# Nanobody variants against Giardia prefoldin subunit 2

The target was prefoldin subunit 2 from Giardia intestinalis.

Target sequence: MTGKEIDTAAQEYENLKGHAQALQEKLVHVTNDLREHKRVLETIEDIDSDRVAYRLVGEVLIKETVKEVKPYLSNTISSLQEVVKKLEEQLAGTEKQLLELRDKIETK

Starting nanobody, numbered sequentially along the chain: EVQLVESGGGLVQPGGSLRLSCAASGFTISKYEMSWVRQAPGKGLEWIGRIDSGGSTAYNPSLESLVTISRDNSKNTLYLQMNSLRAEDTATYYCARTETYSGSGGPFIFIDVWGQGTTVTVSS

Structure prediction before any mutation:
């Protein structure tokens, strides 16, 4: 490889490394959000379906019931699980690219 | 018996200040999230803010500069300090024992203990 090709590969490596770090940070945030939603659903599973729960919309509390909240939580959990799966796949793909690029640089 | 009793409401002039108290009995307030909520005549419930078990506060952004939530654990009492009061702050003020959950689409709040409310009237 020429000096120009080595510089380009090193820049691509640093770019991918930054992308992997951003994916990992987002994965941590989404995974924590998913865990909290699961804890809430578990907490309310044994609560009477007619029990009141307030949803904050802007600055106003909207009166709802546990019966109304459960499907909202279940749908949100499902959506977050899909996001986690996608982020894990993207991170794994990016890490594979980093290893391949590092091997390319080092084997010369 | 678990109970919350608000006090300190009354008539106040615009620009004035007022401190509301909420005395708790039957439980230890420092173990729970505690919230203030208000309802102006003919309007829905408006969230003012909360203090969590660790003492961290969160406020309604529209009110953040006007209100402060605190507690005195030795007296088992929650406080709401209100400053620069306006006619639109006329409402019944409730303290509540709450559990707040965050998520996409906004937070939701269980309220398992309500106070009876204390009325604040801001009028010249």
């Amino acid at each position: 490889m020429t000096g120009k090709e080595i510089d380009t590969a090193a820049q691509e490596y640093e770019n991918l490394k930054g992308h992997a770090q951003a994916l990992q940070e987002k994965l941590v945030h989404v995974t924590n959000d998913l865990r909290e939603h699961k804890r809430v659903l578990e907490t309310i599973e044994d609560i009477d379906s007619d029990r009141v729960a307030y949803r904050l919309v802007g600055e106003v509390l909207i009166k709802e019931t546990v019966k109304e909240v459960k499907p909202y939580l279940s749908n949100t959990i499902s959506s977050l699980q899909e996001v986690v799966k996608k982020l894990e796949e993207q991170l794994a793909g990016t890490e594979k690219q980093l290893l391949e690029l590092r091997d390319k640089i080092e084997t010369k | 018996e678990v109970q919350l009793v608000e006090s300190g409401g009354g008539l106040v002039q615009p620009g004035g200040s007022l401190r509301l108290s909420c005395a708790a009995s039957g439980f230890t307030i420092s173990k729970y999230e505690m919230s203030w909520v208000r309802q102006a005549p003919g309007k829905g419930l408006e969230w003012i803010g909360r203090i969590d078990s660790g003492g961290s506060t969160a406020y309604n952004p529209s009110l953040e500069s006007l209100v402060t939530i605190s507690r005195d654990n030795s007296k088992n009492t929650l406080y709401l300090q209100m400053n620069s009061l306006r006619a639109e702050d006329t409402a019944t003020y409730y303290c509540a024992r709450t559990e707040t959950y965050s998520g996409s689409g906004g937070p939701f709040i269980f309220i398992d203990v309500w106070g009876q409310g204390t009325t604040v009237t801001v009028s010249s």

All structures and effects on binding described here were inferred by computation, not measured.

1. Ser102Thr and Gly106Trp, in the binder's CDR3 loop, left predicted binding about the same. Thr102, like the serine, only grazed target Glu36. Gly106 had hardly reached target Leu56 and Tyr72, whereas the tryptophan lay against Arg55 and Tyr72. The added contact brought the pair no evident benefit, and the starting design remained the template for further mutations.

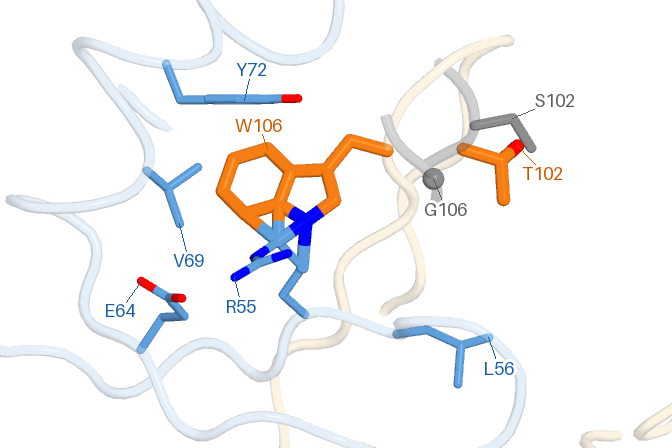
Gly106Trp and Ser102Thr, with old side chains in gray, new ones in orange, and target residues including Arg55, Leu56 and Tyr72 in blue. Only one of the repeated predictions is pictured each time, with dashes for its possible hydrogen bonds; the text counts only contacts that most of the models share.

2. Gly106Ile alone was predicted to strengthen binding. Where glycine had offered no side chain, isoleucine rested on Glu36, His37 and Val40 of a target helix, and covering this surface probably accounted for the gain. Nearby, binder Ser104, Pro107 and Ile109 picked up target Glu36, Tyr72 and Leu61, respectively, while binder Phe108 left target Leu73. This design became the template.

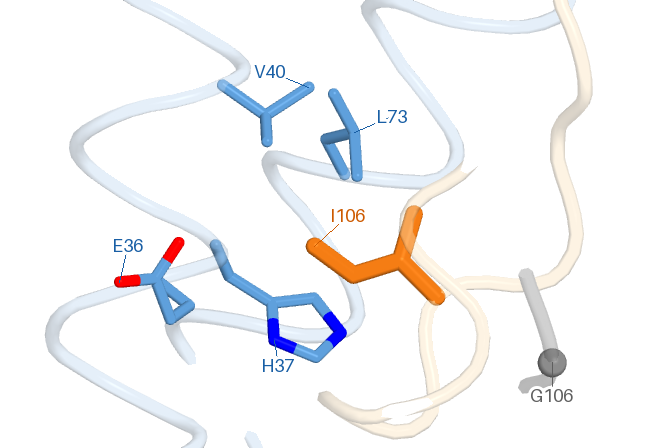
Gly106Ile near target Glu36, His37 and Val40, with the old binder laid onto the new pose.

3. With Phe110Arg and Ile111Leu, the nanobody was far less likely to bind, by the model. In the template, Phe110 sat against target Ile44, Ala53 and Val66, and binder Ile111 against target Tyr54. The variant could not be placed reliably. A charge on that nonpolar patch was a plausible cause, although the leucine may have contributed.

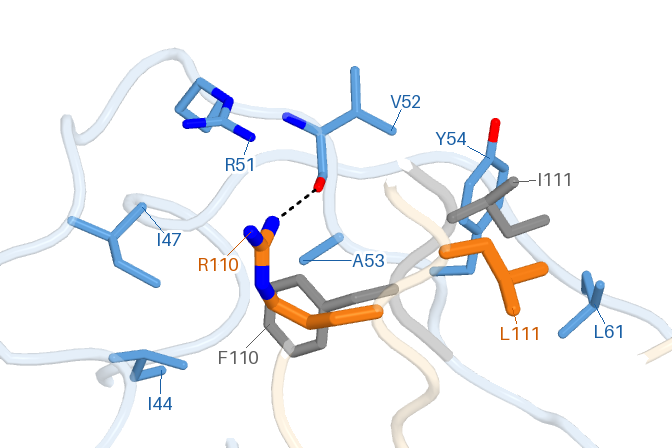
Phe110Arg and Ile111Leu with target Ile44, Ala53 and Tyr54.

4. Pro107Ile with Phe108Tyr was expected to hurt binding. Ile107 kept the backbone hydrogen bond to target Leu56, but leaned on that residue instead of Tyr72. Tyr108 held on to target Arg55 and Val69 and exchanged Tyr72 for Leu73. Despite new contacts elsewhere in the loop, binder Ile106 lost target Glu36 and Val40, which may have been part of the cost.

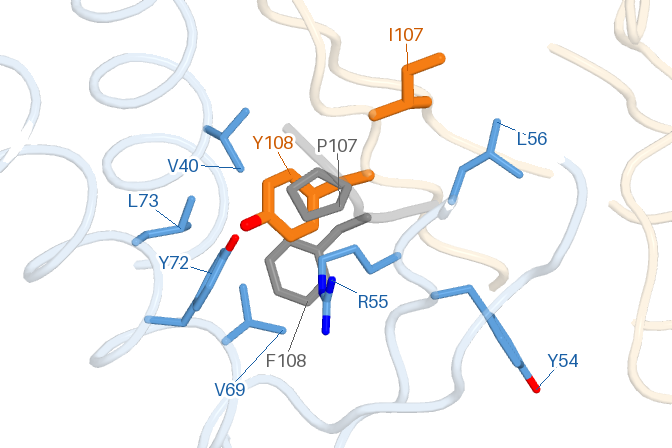
Phe108Tyr and Pro107Ile with target Arg55, Leu56, Val69, Tyr72 and Leu73.

5. Ser104Asp, Phe108Asn and Ile111Val sent computed binding sharply down, leaving no dependable bound structure. Asparagine removed the ring that had met target Arg55, Val69 and Tyr72, aspartate brought a negative charge to a position beside target Glu36, and valine shortened the side chain facing target Tyr54. Any of these could have mattered.

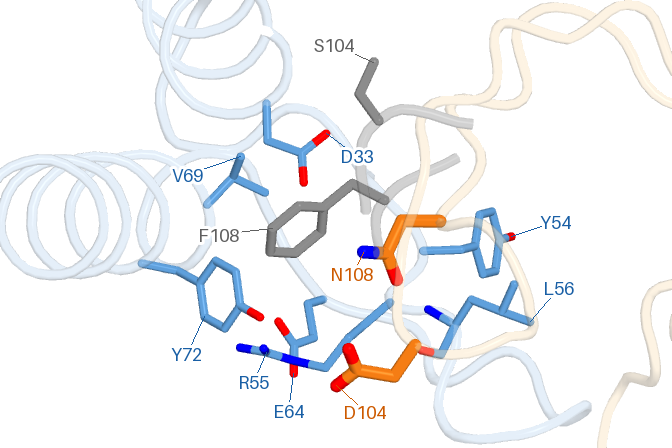
Phe108Asn and Ser104Asp, laid onto the earlier design's pose, with target Asp33, Arg55, Val69 and Tyr72.

6. Gly103Leu was predicted to weaken binding. The glycine had no consistent partner, and the leucine reached target His37 and Val40. However, binder Ile106 shifted from target Glu36 and His37 toward Arg55, and binder Ser104 also lost Glu36. In this loop, the leucine seemed to compete for helix surface that was already covered.

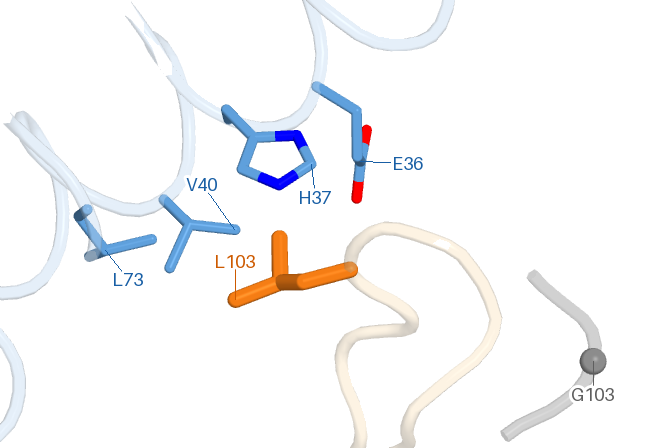
Gly103Leu near target Glu36, His37 and Val40, with the old binder laid onto the new pose.

7. Tyr101Gly and Ile111Val made the design much less likely to bind, by the model. Tyr101 had rested on target Val40, whereas glycine only skimmed Glu36, Arg39 and Val40. Val111 still met target Tyr54. The missing ring, perhaps along with a looser loop, was therefore the likelier cause, though neither mutation was tested alone.

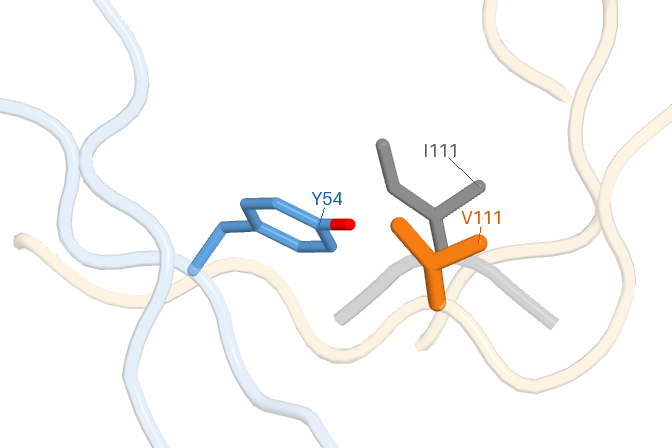
Ile111Val beside target Tyr54.

8. After Gly105Lys, Phe108Ser and Ile109Thr, computed binding went far down, and the position of the nanobody was uncertain. Binder Ile109 had paired its backbone with target Tyr54 and laid its side chain on Leu61. Making both it and Phe108 small and polar probably stripped away nonpolar contact. The effect of lysine at a position near target His37 was unclear.

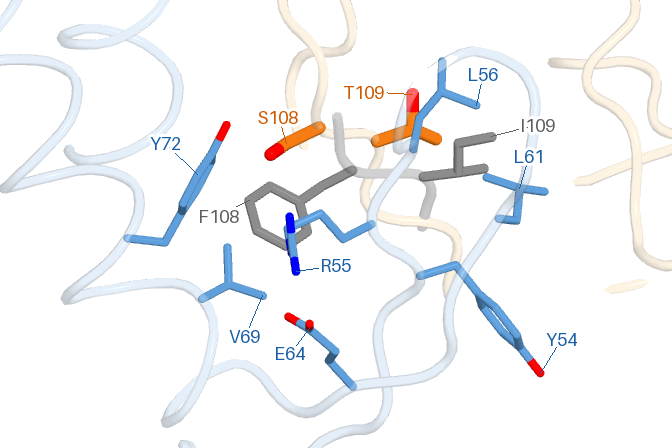
Phe108Ser and Ile109Thr with target Tyr54, Arg55, Leu61, Val69 and Tyr72.

9. Pro107Thr and Phe110Asp were expected to hurt binding severely. No trustworthy complex emerged, so only the old contacts offered clues. The proline had lain against target Tyr72, and the phenylalanine against target Ile44, Ala53 and Val66. Aspartate is costly to remove from water and probably suited that hydrophobic patch poorly.

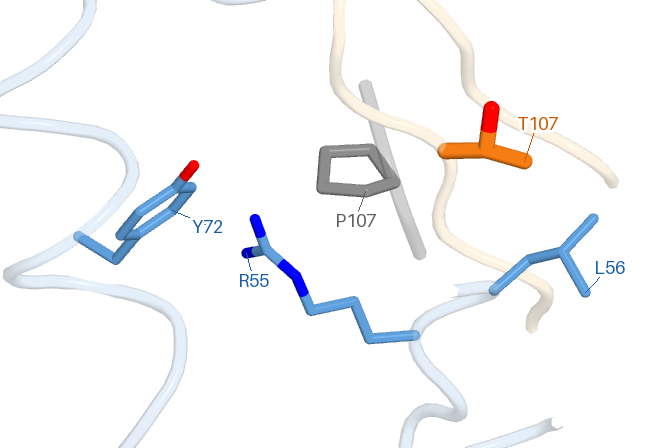
Pro107Thr with target Arg55, Leu56 and Tyr72.

10. Ser104Thr, Gly105Tyr and Ile109Ala were together predicted to weaken binding. Tyr105 gained contact with target Asp33 and a backbone hydrogen bond to His37, but Thr104 lost the serine's contact with target Glu36. Ala109 kept its backbone bond to target Tyr54, while both it and binder Leu45 lost their packing against target Leu61. Uncovering that leucine may have outweighed the gains.

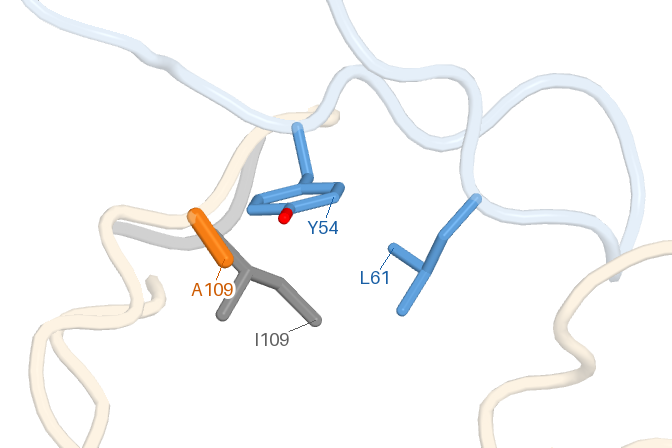
Ile109Ala with target Tyr54 and Leu61.

11. A design carrying Phe108Trp, Ile109Gln and Asp112Gln was far less likely to bind, by the model, and had no well-defined bound position. Tryptophan may have been too bulky for the site by target Arg55, Val69 and Tyr72, and Gln109 too polar for target Leu61. Binder Asp112 had made only glancing contact with target Arg51.

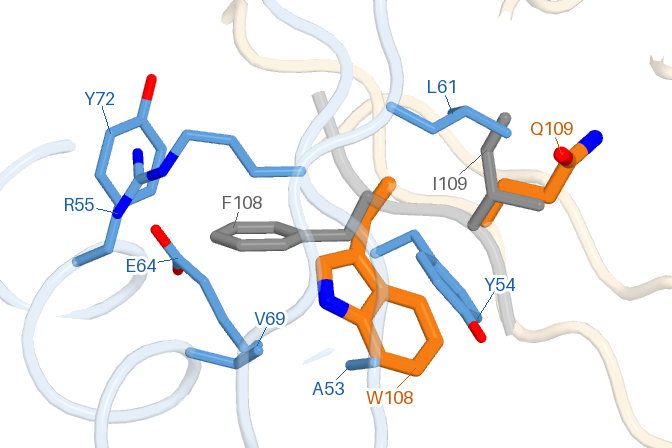
Phe108Trp and Ile109Gln, laid onto the earlier design's pose, with target Tyr54, Arg55, Leu61 and Val69.

12. Gly105Asn, Phe108Trp and Ile109Leu drove computed binding steeply down. The complex was too uncertain to yield contacts. Leucine preserved the nonpolar character facing target Leu61, so suspicion fell more on the larger ring at binder position 108, or on the loss of a flexible glycine near target His37.

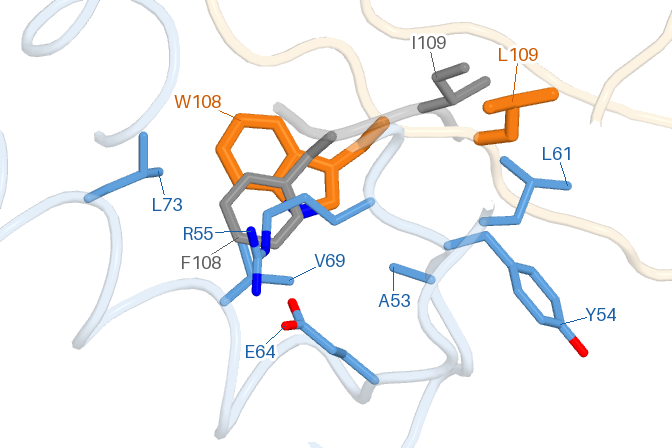
Phe108Trp and Ile109Leu with target Tyr54, Arg55, Leu61 and Val69.

13. Tyr101Phe, Ser104Arg and Asp112Ala were expected to hurt binding. Phe101 still rested on target Val40, and Ala112 remained at the fringe of target Arg51. Despite its opposite charge, Arg104 only brushed target Glu36, which the serine had contacted more fully. These small differences did not clearly explain the result.

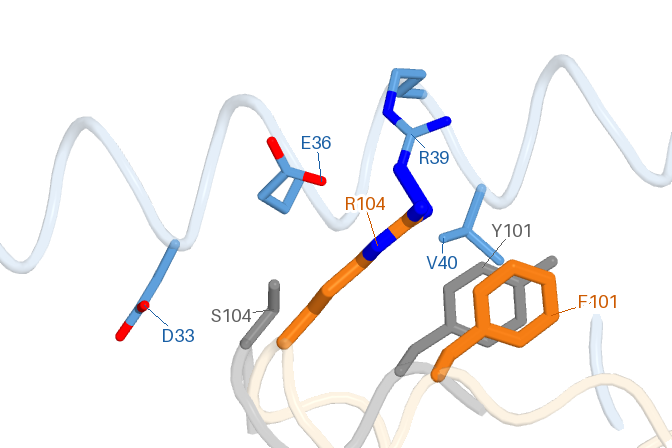
Ser104Arg and Tyr101Phe with target Asp33, Glu36, Arg39 and Val40.

14. Pro107Trp with Phe108Trp was predicted to weaken binding greatly. Trp107 retained the backbone bond to target Leu56, and Trp108 added target Glu64 to the phenylalanine's partners. Binder Ser104 traded target Glu36 for a hydrogen bond to Asp33, and binder Ile106 came off target Glu36 and His37. Accommodating two large rings may have disturbed the loop's fit against the helix.

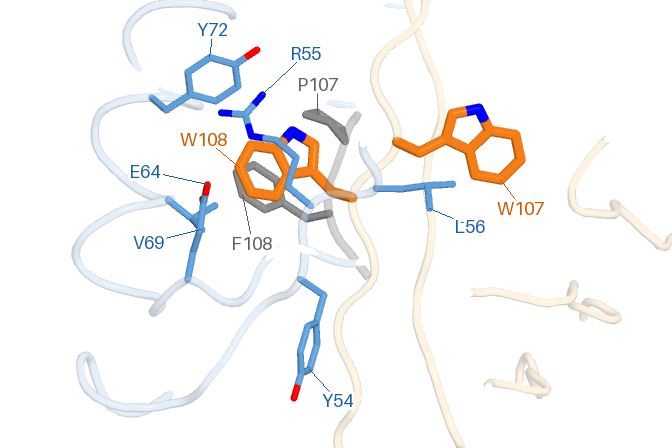
Phe108Trp and Pro107Trp with target Arg55, Leu56, Glu64, Val69 and Tyr72.

15. With Gly103Leu, Ser104Pro and Pro107Thr, computed binding went up. Leu103 took over target Glu36, His37 and Val40 from binder Ile106, which moved to target Tyr72. Pro104 met target Asp33 and His37, with a backbone hydrogen bond to the latter. Thr107 kept the backbone bond to target Leu56 and also leaned on it, while binder Phe108 gained target Val40 and Ile44. Since Gly103Leu alone had been unfavorable, its companions perhaps let the loop rearrange to seat both Leu103 and Ile106. All three mutations entered the template.

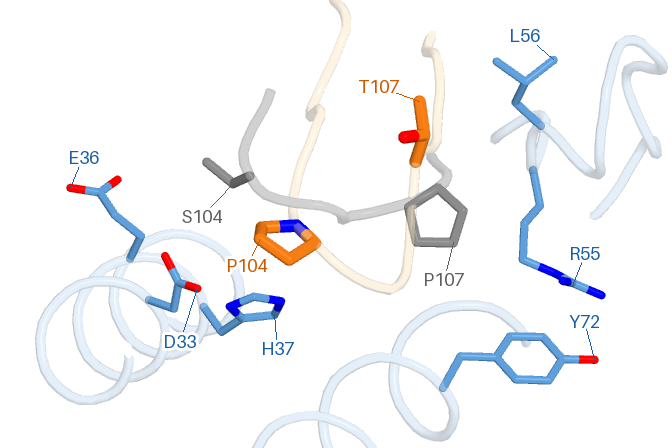
Pro107Thr and Ser104Pro with target Asp33, His37, Leu56 and Tyr72.

16. Pro104Ser and Ile109Met made the nanobody more likely to bind, by the model. The restored serine gave up the proline's contacts but hydrogen-bonded to target Asp33, and binder Gly105 now supplied the backbone bond to target His37. Met109 stayed paired with target Tyr54 and reached Leu61, which Ile109 had ceased to cover, although binder Leu45 lost its own packing there. Either the polar bond or the longer, flexible side chain could have helped, and both mutations were carried into the template.

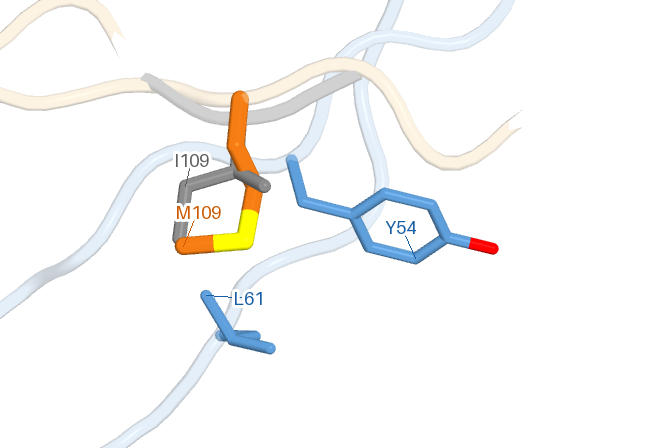
Ile109Met with target Tyr54 and Leu61.

17. Leu103Ser, Thr107Trp and Phe110Ile were expected to hurt binding badly. Phe110 had spanned target Ile44, Ile47, Arg51, Ala53 and Val66, of which isoleucine kept only Arg51 and Ala53. Ser103 hydrogen-bonded to target Asp33 and His37 but gave up Glu36 and Val40. Trp107 added target Leu61, while hydrogen bonds from binder Trp47 to target Glu59 and from binder Ser104 to target Asp33 disappeared. The new contacts apparently could not replace the lost bonds and hydrophobic packing.

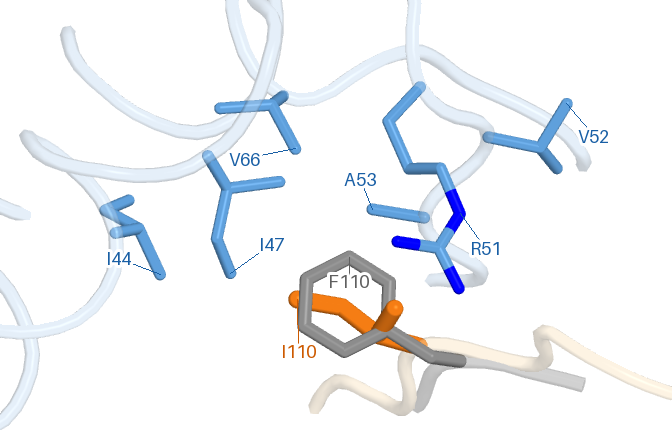
Phe110Ile with target Ile44, Ile47, Arg51, Ala53 and Val66.

18. Leu103Gln and Phe110Pro were predicted to weaken binding drastically, and no reliable complex was obtained. Proline removed the ring from the patch around target Ile44 and Ala53, and may have distorted the neighboring backbone pairing with Tyr54. Glutamine put a polar group where leucine had covered target Val40.

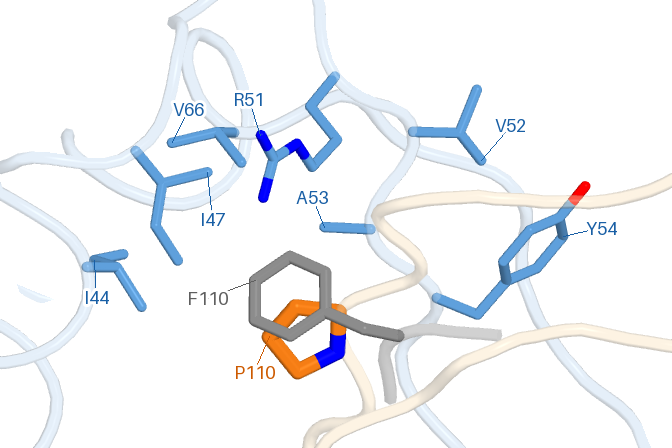
Phe110Pro with target Ile44, Ile47, Ala53, Tyr54 and Val66.

Design 16 was the best overall and, by the model, was far more likely to bind than the start. It carried Gly103Leu, Gly106Ile, Pro107Thr and Ile109Met, and its interface was predicted with confidence.

Final nanobody sequence: EVQLVESGGGLVQPGGSLRLSCAASGFTISKYEMSWVRQAPGKGLEWIGRIDSGGSTAYNPSLESLVTISRDNSKNTLYLQMNSLRAEDTATYYCARTETYSLSGITFMFIDVWGQGTTVTVSS

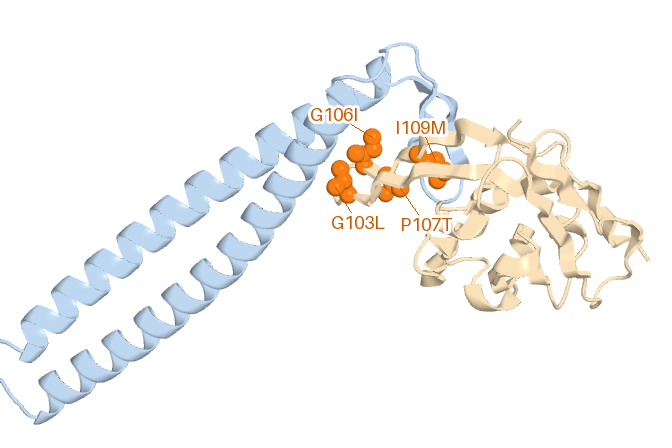
The whole final complex, with the target pale blue, the binder pale orange, and side chains that differ from the start as orange spheres.

The predictions favored a CDR3 that paired with a target strand while laying hydrophobic side chains on the adjacent helices. Binder positions 107 and 109 made the backbone bonds to target Leu56 and Tyr54, and the best design had threonine at 107 and a nonpolar side chain at 109 long enough to reach target Leu61. Phenylalanine was preferred at binder position 108, against target Val40, Ile44 and Val69, and at 110, against the patch around target Ile44, Ala53 and Val66. Every design that replaced either fared worse, though always with other mutations present.

Earlier in the loop, the model favored a ring at 101 over target Val40, isoleucine at 106, and a small hydrogen-bonding residue at 104 near target Asp33. Leucine at 103 was favored only alongside other loop changes. Binder Ile111 and the unvaried framework residues Val37, Leu45, Trp47 and Trp114 together covered target Tyr54, Leu56 and Leu61, while binder Trp47 and Ser62 hydrogen-bonded to target Glu59. The predictions argued against charge, proline or a smaller side chain at binder position 110, tryptophan or small polar residues at 108, tryptophan at 107, short or polar residues at 109, and glycine at 101.